The target is a putative HTH-type transcriptional regulator from Bacilli.

Target sequence: MDNRIKVARIQVDLTQQQLAEKVDVTRQTISLIEKGKYNPSLKLCLNICHAVNKTLDELFWKERD

Starting antibody, VH and VL, each numbered sequentially along its own chain: VH: QVQLRESGPGLVKPSQTLSLTCTVSGDSISSRFVIWNWIRQRPGRGLEWIGYIEGAGGTEYNPSLRSRIAISLETAKNQLSLRLSSVSAADTAIYYCARGVVFPGPYNLYQEIPFWGQGTLVTVSS VL: DIQMTQSPSSLSASVGDRVTITCRASHNIYNALNWYQQKPGKAPKLLIYAASNLESGVPSRFSGSGSRTDFTLTISSLQPEDFAAYYCQQFLNFQVTFGQGTRLEIK

The two are predicted to dock like this:
């Protein structure tokens, strides 16, 4: 599950812990998500986007069918 | 081609739990940015959304039914299920499962529901 | 909760007529509005997504317009196969809401 969360997080100067606090999950959960080892819910995906000031397209690749 | 098929008992007694299964072919039930809806239509009435489950396991339920709904994934069988507890005659309906495709936006998600099962009639009667 | 109100609830029309169905949202839903057609005994069929985009395979006589709270489905020249029920649907704040439906009948 590839994503660009780490790059976006660094661009807004957030640690994994700070992002985790913003979206109400553990730092370990953020680490797993960034590594593609954890499939986040749609709500969590959207909350991460807002926390790092990016869109779902920018963080998570999806093409329209 | 994505296909969905509802299955379960056609007759359920009042106060019991309605249990339905939706079998999905042509797509993984764990697909990202796909949500699996349950929708029903009571006789002579319009469409009523029951709830959804996404591949990550997140659920959302219609508030008017929330206390009676449980939706779950059966990943090994590529199936999802609906349980509706404490049924009455008002729960007699055609039940559909449907694949929603979610599209990103800057602040919100957009969903369209292009793939529906055929529907299965569940009658609640003594 | 976002409520969706369709108007009219039923409509009688003749083949060849121009038909307009409206859907009003209780809150701004931007362009996050879909239209579905349902024939008796069949599952709904997606016609229009994101207010104005025609789904693949849908005849061009169908069109959608509107934004924010007021949306319209138009059938420019009604055909016999268009007599069906029509529903609008929104998906905002992780809730799905359908309008109550519009039944289009032959006159």

Everything reported here about structure or binding is a computed prediction, and none of it has been measured.

The first round makes two swaps in VH: Phe33Leu in CDR-H1 and Glu54Met in CDR-H2. The double variant is predicted to bind worse than the starting antibody, so the starting antibody remains the parent sequence. Neither version can be placed on the target with any confidence, so there are no dependable contacts to compare. What can be described is the chemistry: leucine is still greasy but lacks phenylalanine's aromatic ring, and methionine gives up glutamate's negative charge. Since the two swaps arrive together, the prediction cannot say which one matters.

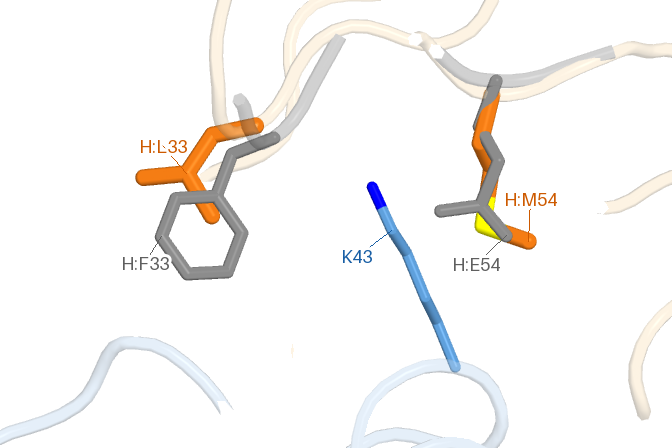
Close-up of VH Phe33Leu and Glu54Met near target Lys43, with the old side chains in gray, the new ones in orange, the target in blue, and the old binder laid onto the new pose. Only one of the repeated predictions is pictured each time, with dashes for its possible hydrogen bonds; only those that persist from model to model count as bonds in the text.

The next round pairs VH Glu54Arg in CDR-H2 with VH Val101Tyr in CDR-H3. Together they are predicted to be deleterious, and the parent sequence is unchanged. Glu54Arg reverses a charge, while Val101Tyr replaces a small greasy side chain with a large aromatic one carrying a hydroxyl. Once more, neither the parent nor the variant has a reliable placement on the target, so the contacts explain nothing, and the blame cannot be divided.

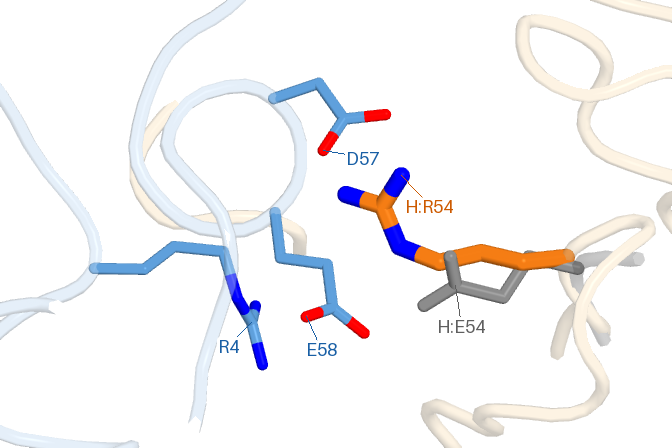
Close-up of VH Glu54Arg near target Arg4, Asp57 and Glu58, with the old binder laid onto the new pose.

A single swap follows in CDR-H3: VH Pro106Gly. It is predicted to bind better, and it becomes part of the parent sequence. Before the swap, position 106 has no dependable contact to report; afterwards, Gly106 lies at the edge of the interface, just within reach of target Thr55 and Leu56. Proline's ring stiffens the backbone and glycine frees it, so a more adaptable loop may be the reason. Because nothing else changes, the predicted gain belongs to this swap.

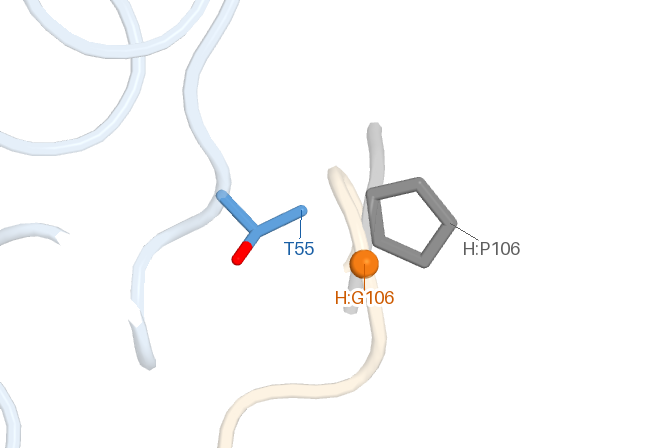
Close-up of VH Pro106Gly near target Thr55.

Now VL changes, with Phe94Leu in CDR-L3. The swap is predicted to be neutral, and the parent sequence keeps phenylalanine. Phe94 rests against target Leu42, Lys43 and Leu46, whereas Leu94 keeps only Lys43, probably because its side chain is smaller. There are shifts in VH too: Tyr107 gains a hydrogen bond to target Asn53 but leaves Cys49, and Arg32 loses its contact with Asn39. Such a mixture of gains and losses is compatible with no net change.

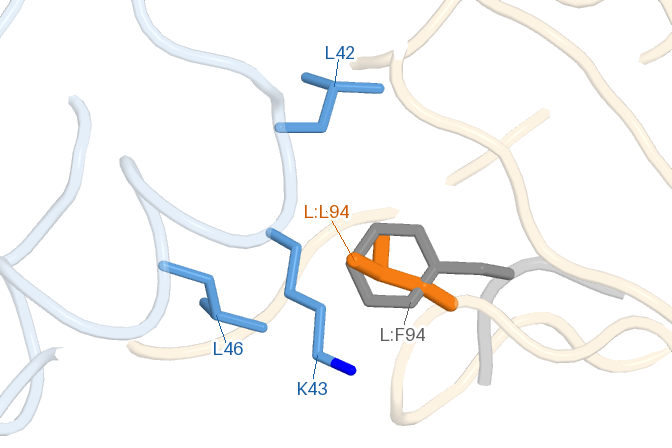
Close-up of VL Phe94Leu near target Leu42, Lys43 and Leu46.

In the next round, VH Phe33Arg puts a long, positively charged side chain into CDR-H1. It comes out about level with the parent sequence in predicted binding and is not carried forward. Phe33 sits against target Leu42 and Phe60. Arg33 finds a different arrangement: its side chain hydrogen-bonds to the backbone of Phe60 and lies against Trp61. Elsewhere in VH, Val102 gains Trp61, and Tyr107 gains contact with Asn53 and a hydrogen bond from its own backbone to His50. In exchange, Arg32 and Ala56 both lose Asn39, and Ala56 also loses Ser41. New polar contacts may be making up for lost greasy ones.

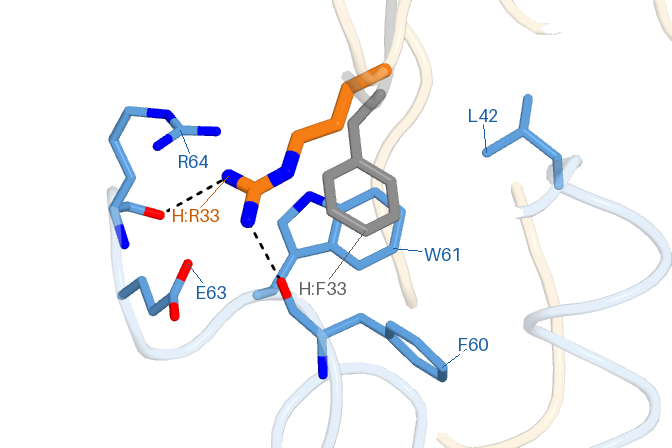
Close-up of VH Phe33Arg near target Leu42, Phe60, Trp61, Glu63 and Arg64.

VH Arg32Ile in CDR-H1 is then combined with VL Phe94Tyr in CDR-L3. The pair is predicted to be neutral, leaving the parent sequence as it was. Arg32 touches only target Asn39; Ile32 keeps that contact and adds Met1 and Pro40, as a greasy side chain plausibly would. On the other chain, Tyr94 holds on to Leu42 and Lys43 but loses Leu46. VH Phe33 also picks up Cys45, while VH Ala56 loses Asn39. One swap could be masking the other, so neither can be called neutral by itself.

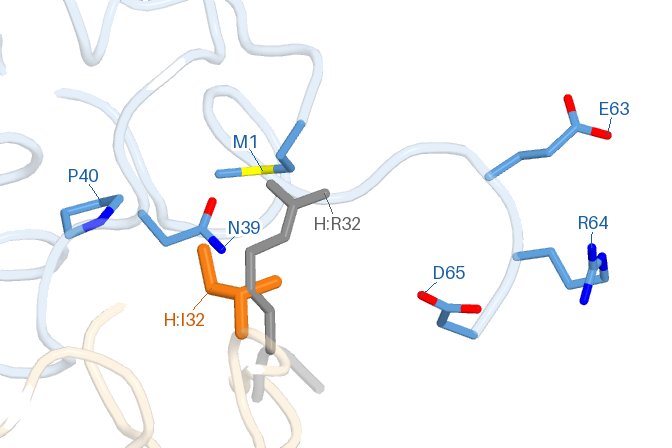
Close-up of VH Arg32Ile near target Met1, Asn39, Pro40, Glu63, Arg64 and Asp65.

Position 32 changes again, this time as VH Arg32Gly, alongside VH Phe103Arg in CDR-H3. The double variant is predicted to bind better, and both swaps enter the parent sequence. The contacts give little hint why. Arg32's contact with target Asn39 disappears, leaving Gly32 with a marginal touch on Met1, and VH Ala56 loses Asn39 as well. Position 103 makes no lasting contact as either phenylalanine or arginine. The improvement is therefore unexplained, and it belongs to the pair rather than to either swap.

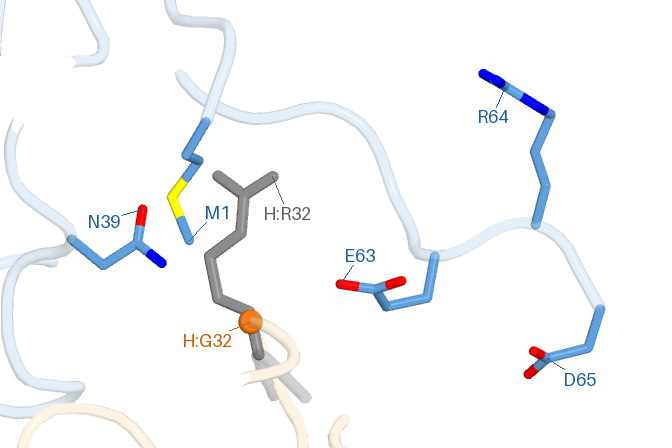
Close-up of VH Arg32Gly near target Met1, Asn39, Glu63, Arg64 and Asp65.

Next come VH Phe33Leu in CDR-H1 and VH Leu109Glu in CDR-H3. Together they are predicted to bind far worse, so the parent sequence stands. In the parent, Phe33 covers target Leu42 and Phe60, and Leu109 is packed against Leu42 and Leu56. The variant has no trustworthy placement, so its own contacts cannot be read. A charged glutamate is a poor match for the greasy surroundings of position 109, which may contribute, but the pairing leaves each swap's share unknown.

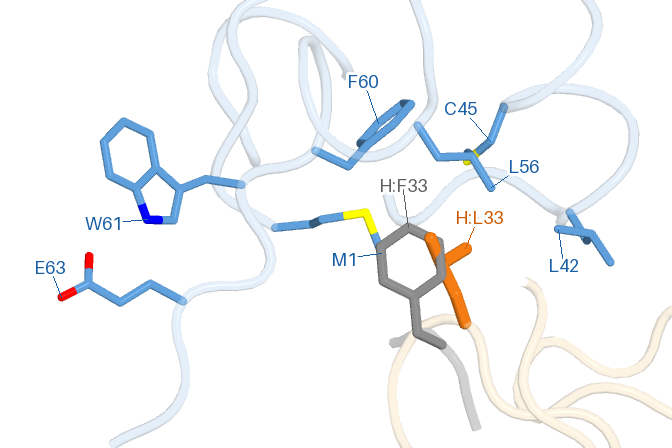
Close-up of VH Phe33Leu near target Met1, Leu42, Cys45, Leu56, Phe60, Trp61 and Glu63.

VL Phe94Leu now returns, alone, against the updated parent sequence. This time it is predicted to be deleterious, and Phe94 stays. Leu94 keeps target Lys43 and Leu46 but loses Leu42. VH loosens too: Ala56 leaves Ser41, while Tyr107 gives up Cys49 and its side chain's hydrogen bond to the backbone of Lys54. The smaller side chain may fill the site less well. The same swap looked neutral in an earlier background, a reminder that a residue's value depends on its surroundings.

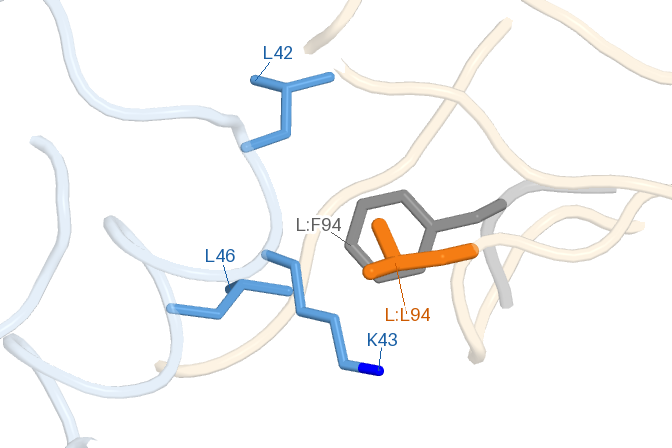
Close-up of VL Phe94Leu near target Leu42, Lys43 and Leu46, in the updated background.

VH Gly105Arg places a large positive side chain in CDR-H3. Predicted binding is essentially unchanged, and the parent sequence keeps glycine. Both residues make only marginal contact with target Asp57, so the opposite charges of arginine and aspartate do not produce a salt bridge in the model. The one gain lies elsewhere, where the backbone of VH Ser30 forms a hydrogen bond to Asn39. Position 105 appears to be tolerant, at least of this swap.

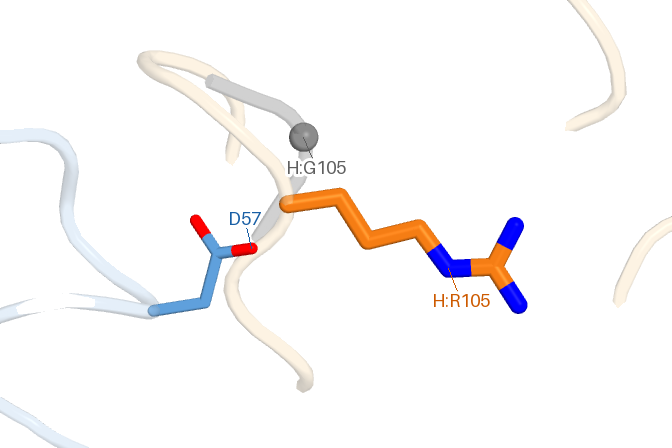
Close-up of VH Gly105Arg near target Asp57.

The following round joins VH Glu54Leu in CDR-H2 to VH Leu109Ile in CDR-H3. The combination is predicted to bind far worse and is left behind. In the parent, Glu54 packs against target Ser41 and Leu42, and its side chain hydrogen-bonds to the backbone of Leu42. Leucine cannot make that hydrogen bond. Leu109 sits against Leu42 and Leu56; isoleucine is equally greasy but differently branched. With no dependable placement for the variant, and two swaps at once, the cause remains open.

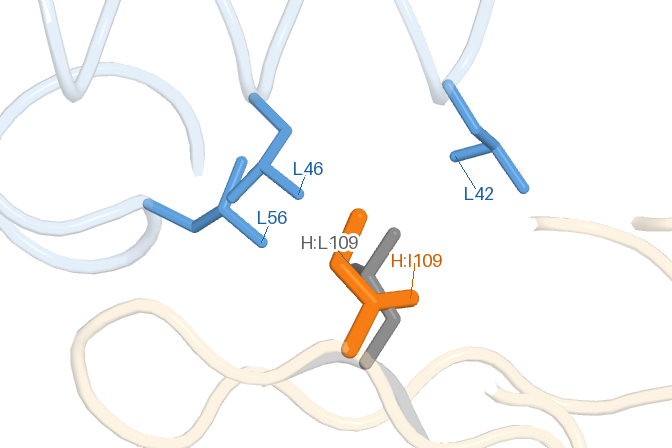
Close-up of VH Leu109Ile near target Leu42, Leu46 and Leu56.

VH Ser30Thr in CDR-H1 and VH Gly58Asp in CDR-H2 are introduced together. They are predicted to be beneficial as a pair, and both join the parent sequence. Ser30 only grazes target Asn39, whereas the backbone of Thr30 hydrogen-bonds to it. Gly58 has no lasting contact, but Asp58 hydrogen-bonds to Ser41 and packs against it. Aspartate brings a polar side chain where glycine has none, which plausibly suits the serine. Still, the prediction does not separate the two contributions.

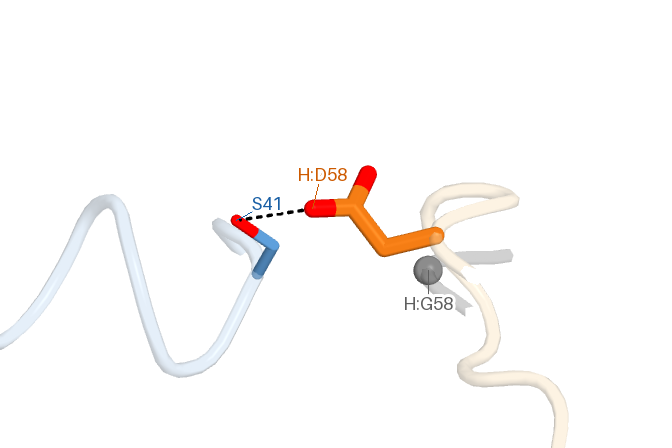
Close-up of VH Gly58Asp near target Ser41.

Two CDR-H3 positions change next, through VH Val102Phe and VH Tyr107Gln. The pair is predicted to bind far worse, and the parent sequence is kept. There, Val102 rests on target Leu42. Tyr107 reaches further, touching Cys49, His50, Lys54 and Thr55 while its side chain hydrogen-bonds to the backbone of Lys54. Glutamine is polar but lacks the aromatic ring, so it may cover less of this surface. The variant has no reliable placement, and Val102Phe could be equally responsible.

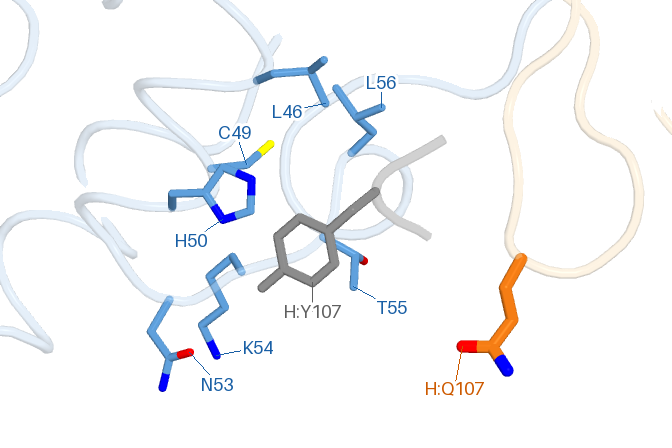
Close-up of VH Tyr107Gln near target Leu46, Cys49, His50, Asn53, Lys54, Thr55 and Leu56, with the variant laid onto the earlier design's pose.

VL Tyr30Asn, in CDR-L1, exchanges an aromatic side chain for a small polar one. It is predicted to bind better, and asparagine enters the parent sequence. Neither Tyr30 nor Asn30 makes a lasting contact with the target, and no contact changes are seen elsewhere. As a lone swap it earns the credit, but the modelled interface does not show why.

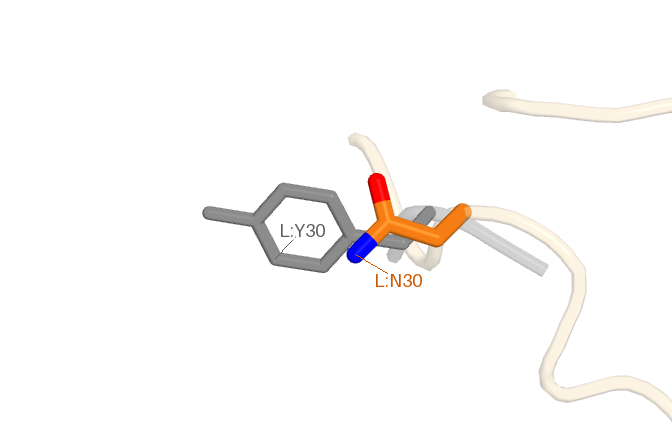
Close-up of VL Tyr30Asn, where no target residue is close enough to be drawn.

VH Asp58Gly and VH Gly106Pro restore the starting residues at two positions, one in CDR-H2 and one in CDR-H3. The double reversal is predicted to be strongly deleterious, and the parent sequence keeps Asp58 and Gly106. Gly58 loses the hydrogen bond and packing with target Ser41. At 106, glycine's backbone hydrogen-bonds to the backbone of Leu56 and to Asp57; proline retains only a marginal touch on Asp57. Proline has no backbone N-H, which may limit such bonding. VH Tyr107 also loses Cys49, His50 and its bond to the backbone of Lys54. The large drop belongs to the pair.

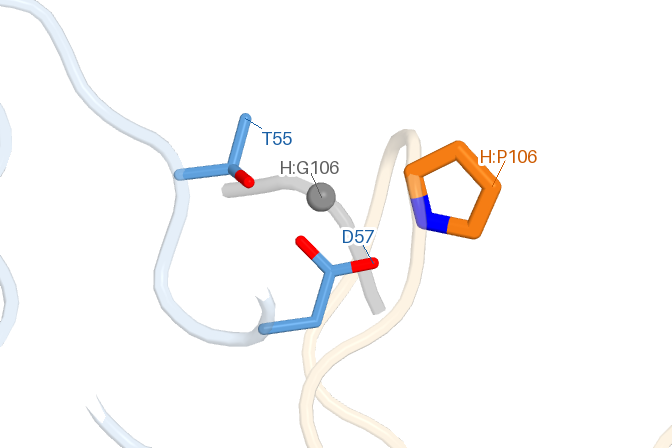
Close-up of VH Gly106Pro near target Thr55 and Asp57.

VH Ile35Ala in CDR-H1 is coupled with VH Arg103Phe in CDR-H3. The variant is predicted to bind better, and both swaps are carried forward. Ile35's contact with target Leu42 is lost when alanine shortens the side chain. Phe103, however, now packs against Lys62 and Arg64, which Arg103 did not, and VH Phe33 gains Lys62. An aromatic ring can sit favorably beside positive side chains, whereas arginine would bring like charge. Yet Phe103 made no lasting contact in the earlier background, so its value seems to depend on context, and Ile35Ala may also contribute.

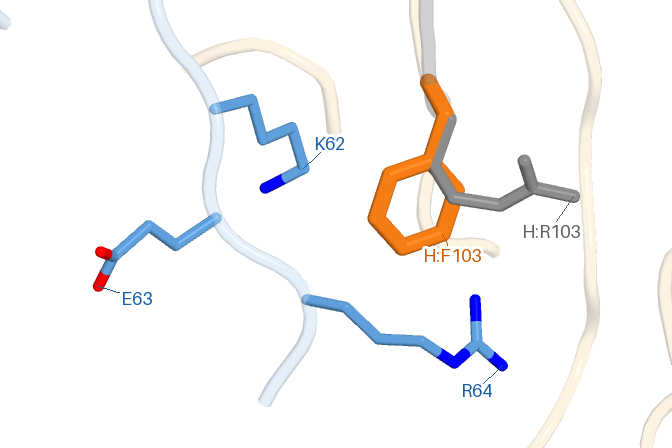
Close-up of VH Arg103Phe near target Lys62, Glu63 and Arg64.

Another CDR-H3 pair follows: VH Val102Asp and VH Glu112Asp. It is predicted to bind far worse, so neither swap is kept. Val102 packs on target Leu42, where a charged aspartate is a poor chemical match. Glu112 forms a salt bridge with Arg64; aspartate has the same charge on a shorter side chain. The variant cannot be placed dependably, so which loss dominates is unclear.

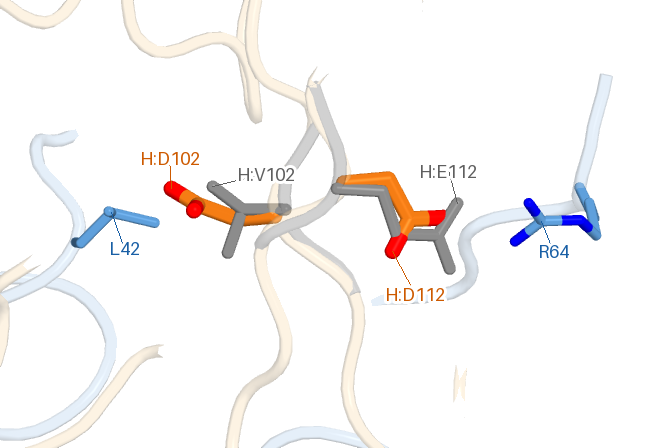
Close-up of VH Val102Asp and Glu112Asp near target Leu42 and Arg64, with the variant laid onto the earlier design's pose.

VH Val101Gln in CDR-H3 is tested with VL Phe94Leu in CDR-L3. Together they are predicted to bind worse, and the parent sequence is retained. Gln101 exchanges a slight touch on target Lys62 for contact with Asp65. Nearby, VH Arg99 forms a salt bridge with Asp65 but also comes close to the like-charged Lys62, and VH Glu112 packs on Arg64. Against those changes, Leu94 loses Leu46 and VH Tyr107 loses Cys49. The lost greasy contacts may outweigh the new polar ones.

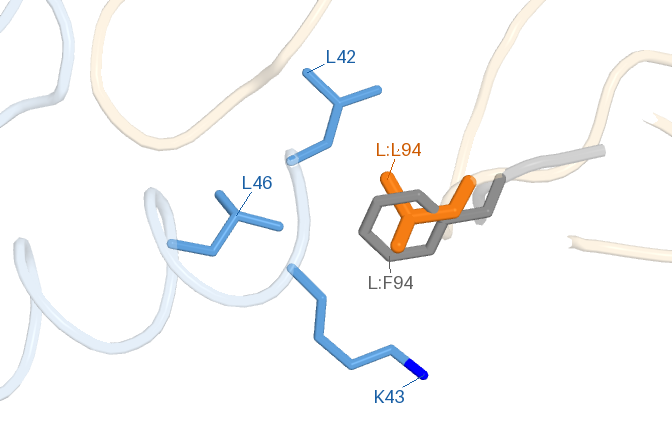
Close-up of VL Phe94Leu near target Leu42, Lys43 and Leu46, from the round that also carries VH Val101Gln.

The best design overall is the parent sequence that has stood since VH Ile35Ala and Arg103Phe. Relative to the starting antibody it carries Ser30Thr, Arg32Gly, Ile35Ala, Gly58Asp and Pro106Gly in VH, and Tyr30Asn in VL; VH position 103 is back to phenylalanine. It is predicted to bind far better than the start, with a confidently modelled interface.

Best design, VH and VL: VH: QVQLRESGPGLVKPSQTLSLTCTVSGDSITSGFVAWNWIRQRPGRGLEWIGYIEGAGDTEYNPSLRSRIAISLETAKNQLSLRLSSVSAADTAIYYCARGVVFPGGYNLYQEIPFWGQGTLVTVSS VL: DIQMTQSPSSLSASVGDRVTITCRASHNINNALNWYQQKPGKAPKLLIYAASNLESGVPSRFSGSGSRTDFTLTISSLQPEDFAAYYCQQFLNFQVTFGQGTRLEIK

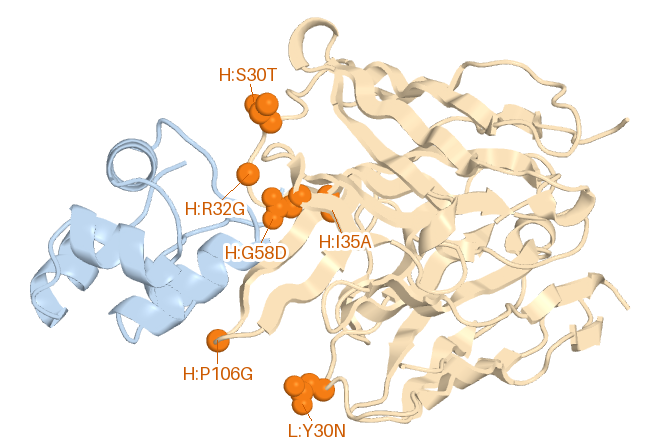
The whole final complex, with the target in pale blue, the binder in pale orange, and the side chains that differ from the start as orange spheres.

What this target wants, according to the predictions, is a greasy center with a polar and charged rim. Target Leu42, Leu46 and Leu56 form much of the center, and the predictions favor VH Val102 and Leu109 with VL Phe94 against it. Charge at VH 102 or 109 appears only in pairs that fare far worse. VL Phe94 is the safer choice, since leucine alone ranges from neutral to worse. VH Phe33 also serves the center, although arginine there is predicted to be neutral.

Around the rim, acids suit the target's bases: VH Glu60 pairs with Lys43, and VH Glu112 and VL Glu55 with Arg64. VH Phe103 can lie against Lys62 and Arg64. Near Ser41, the predictions favor VH Asp58 and Glu54; every replacement of Glu54 belongs to a losing pair, so its own importance is likely but not isolated. VH Tyr107 offers both an aromatic surface and a hydrogen bond near Lys54.

The clearest backbone lesson is to keep glycine, not proline, at VH 106, where the single swap is predicted to help. VL Asn30 is also favored, for reasons the contacts do not reveal.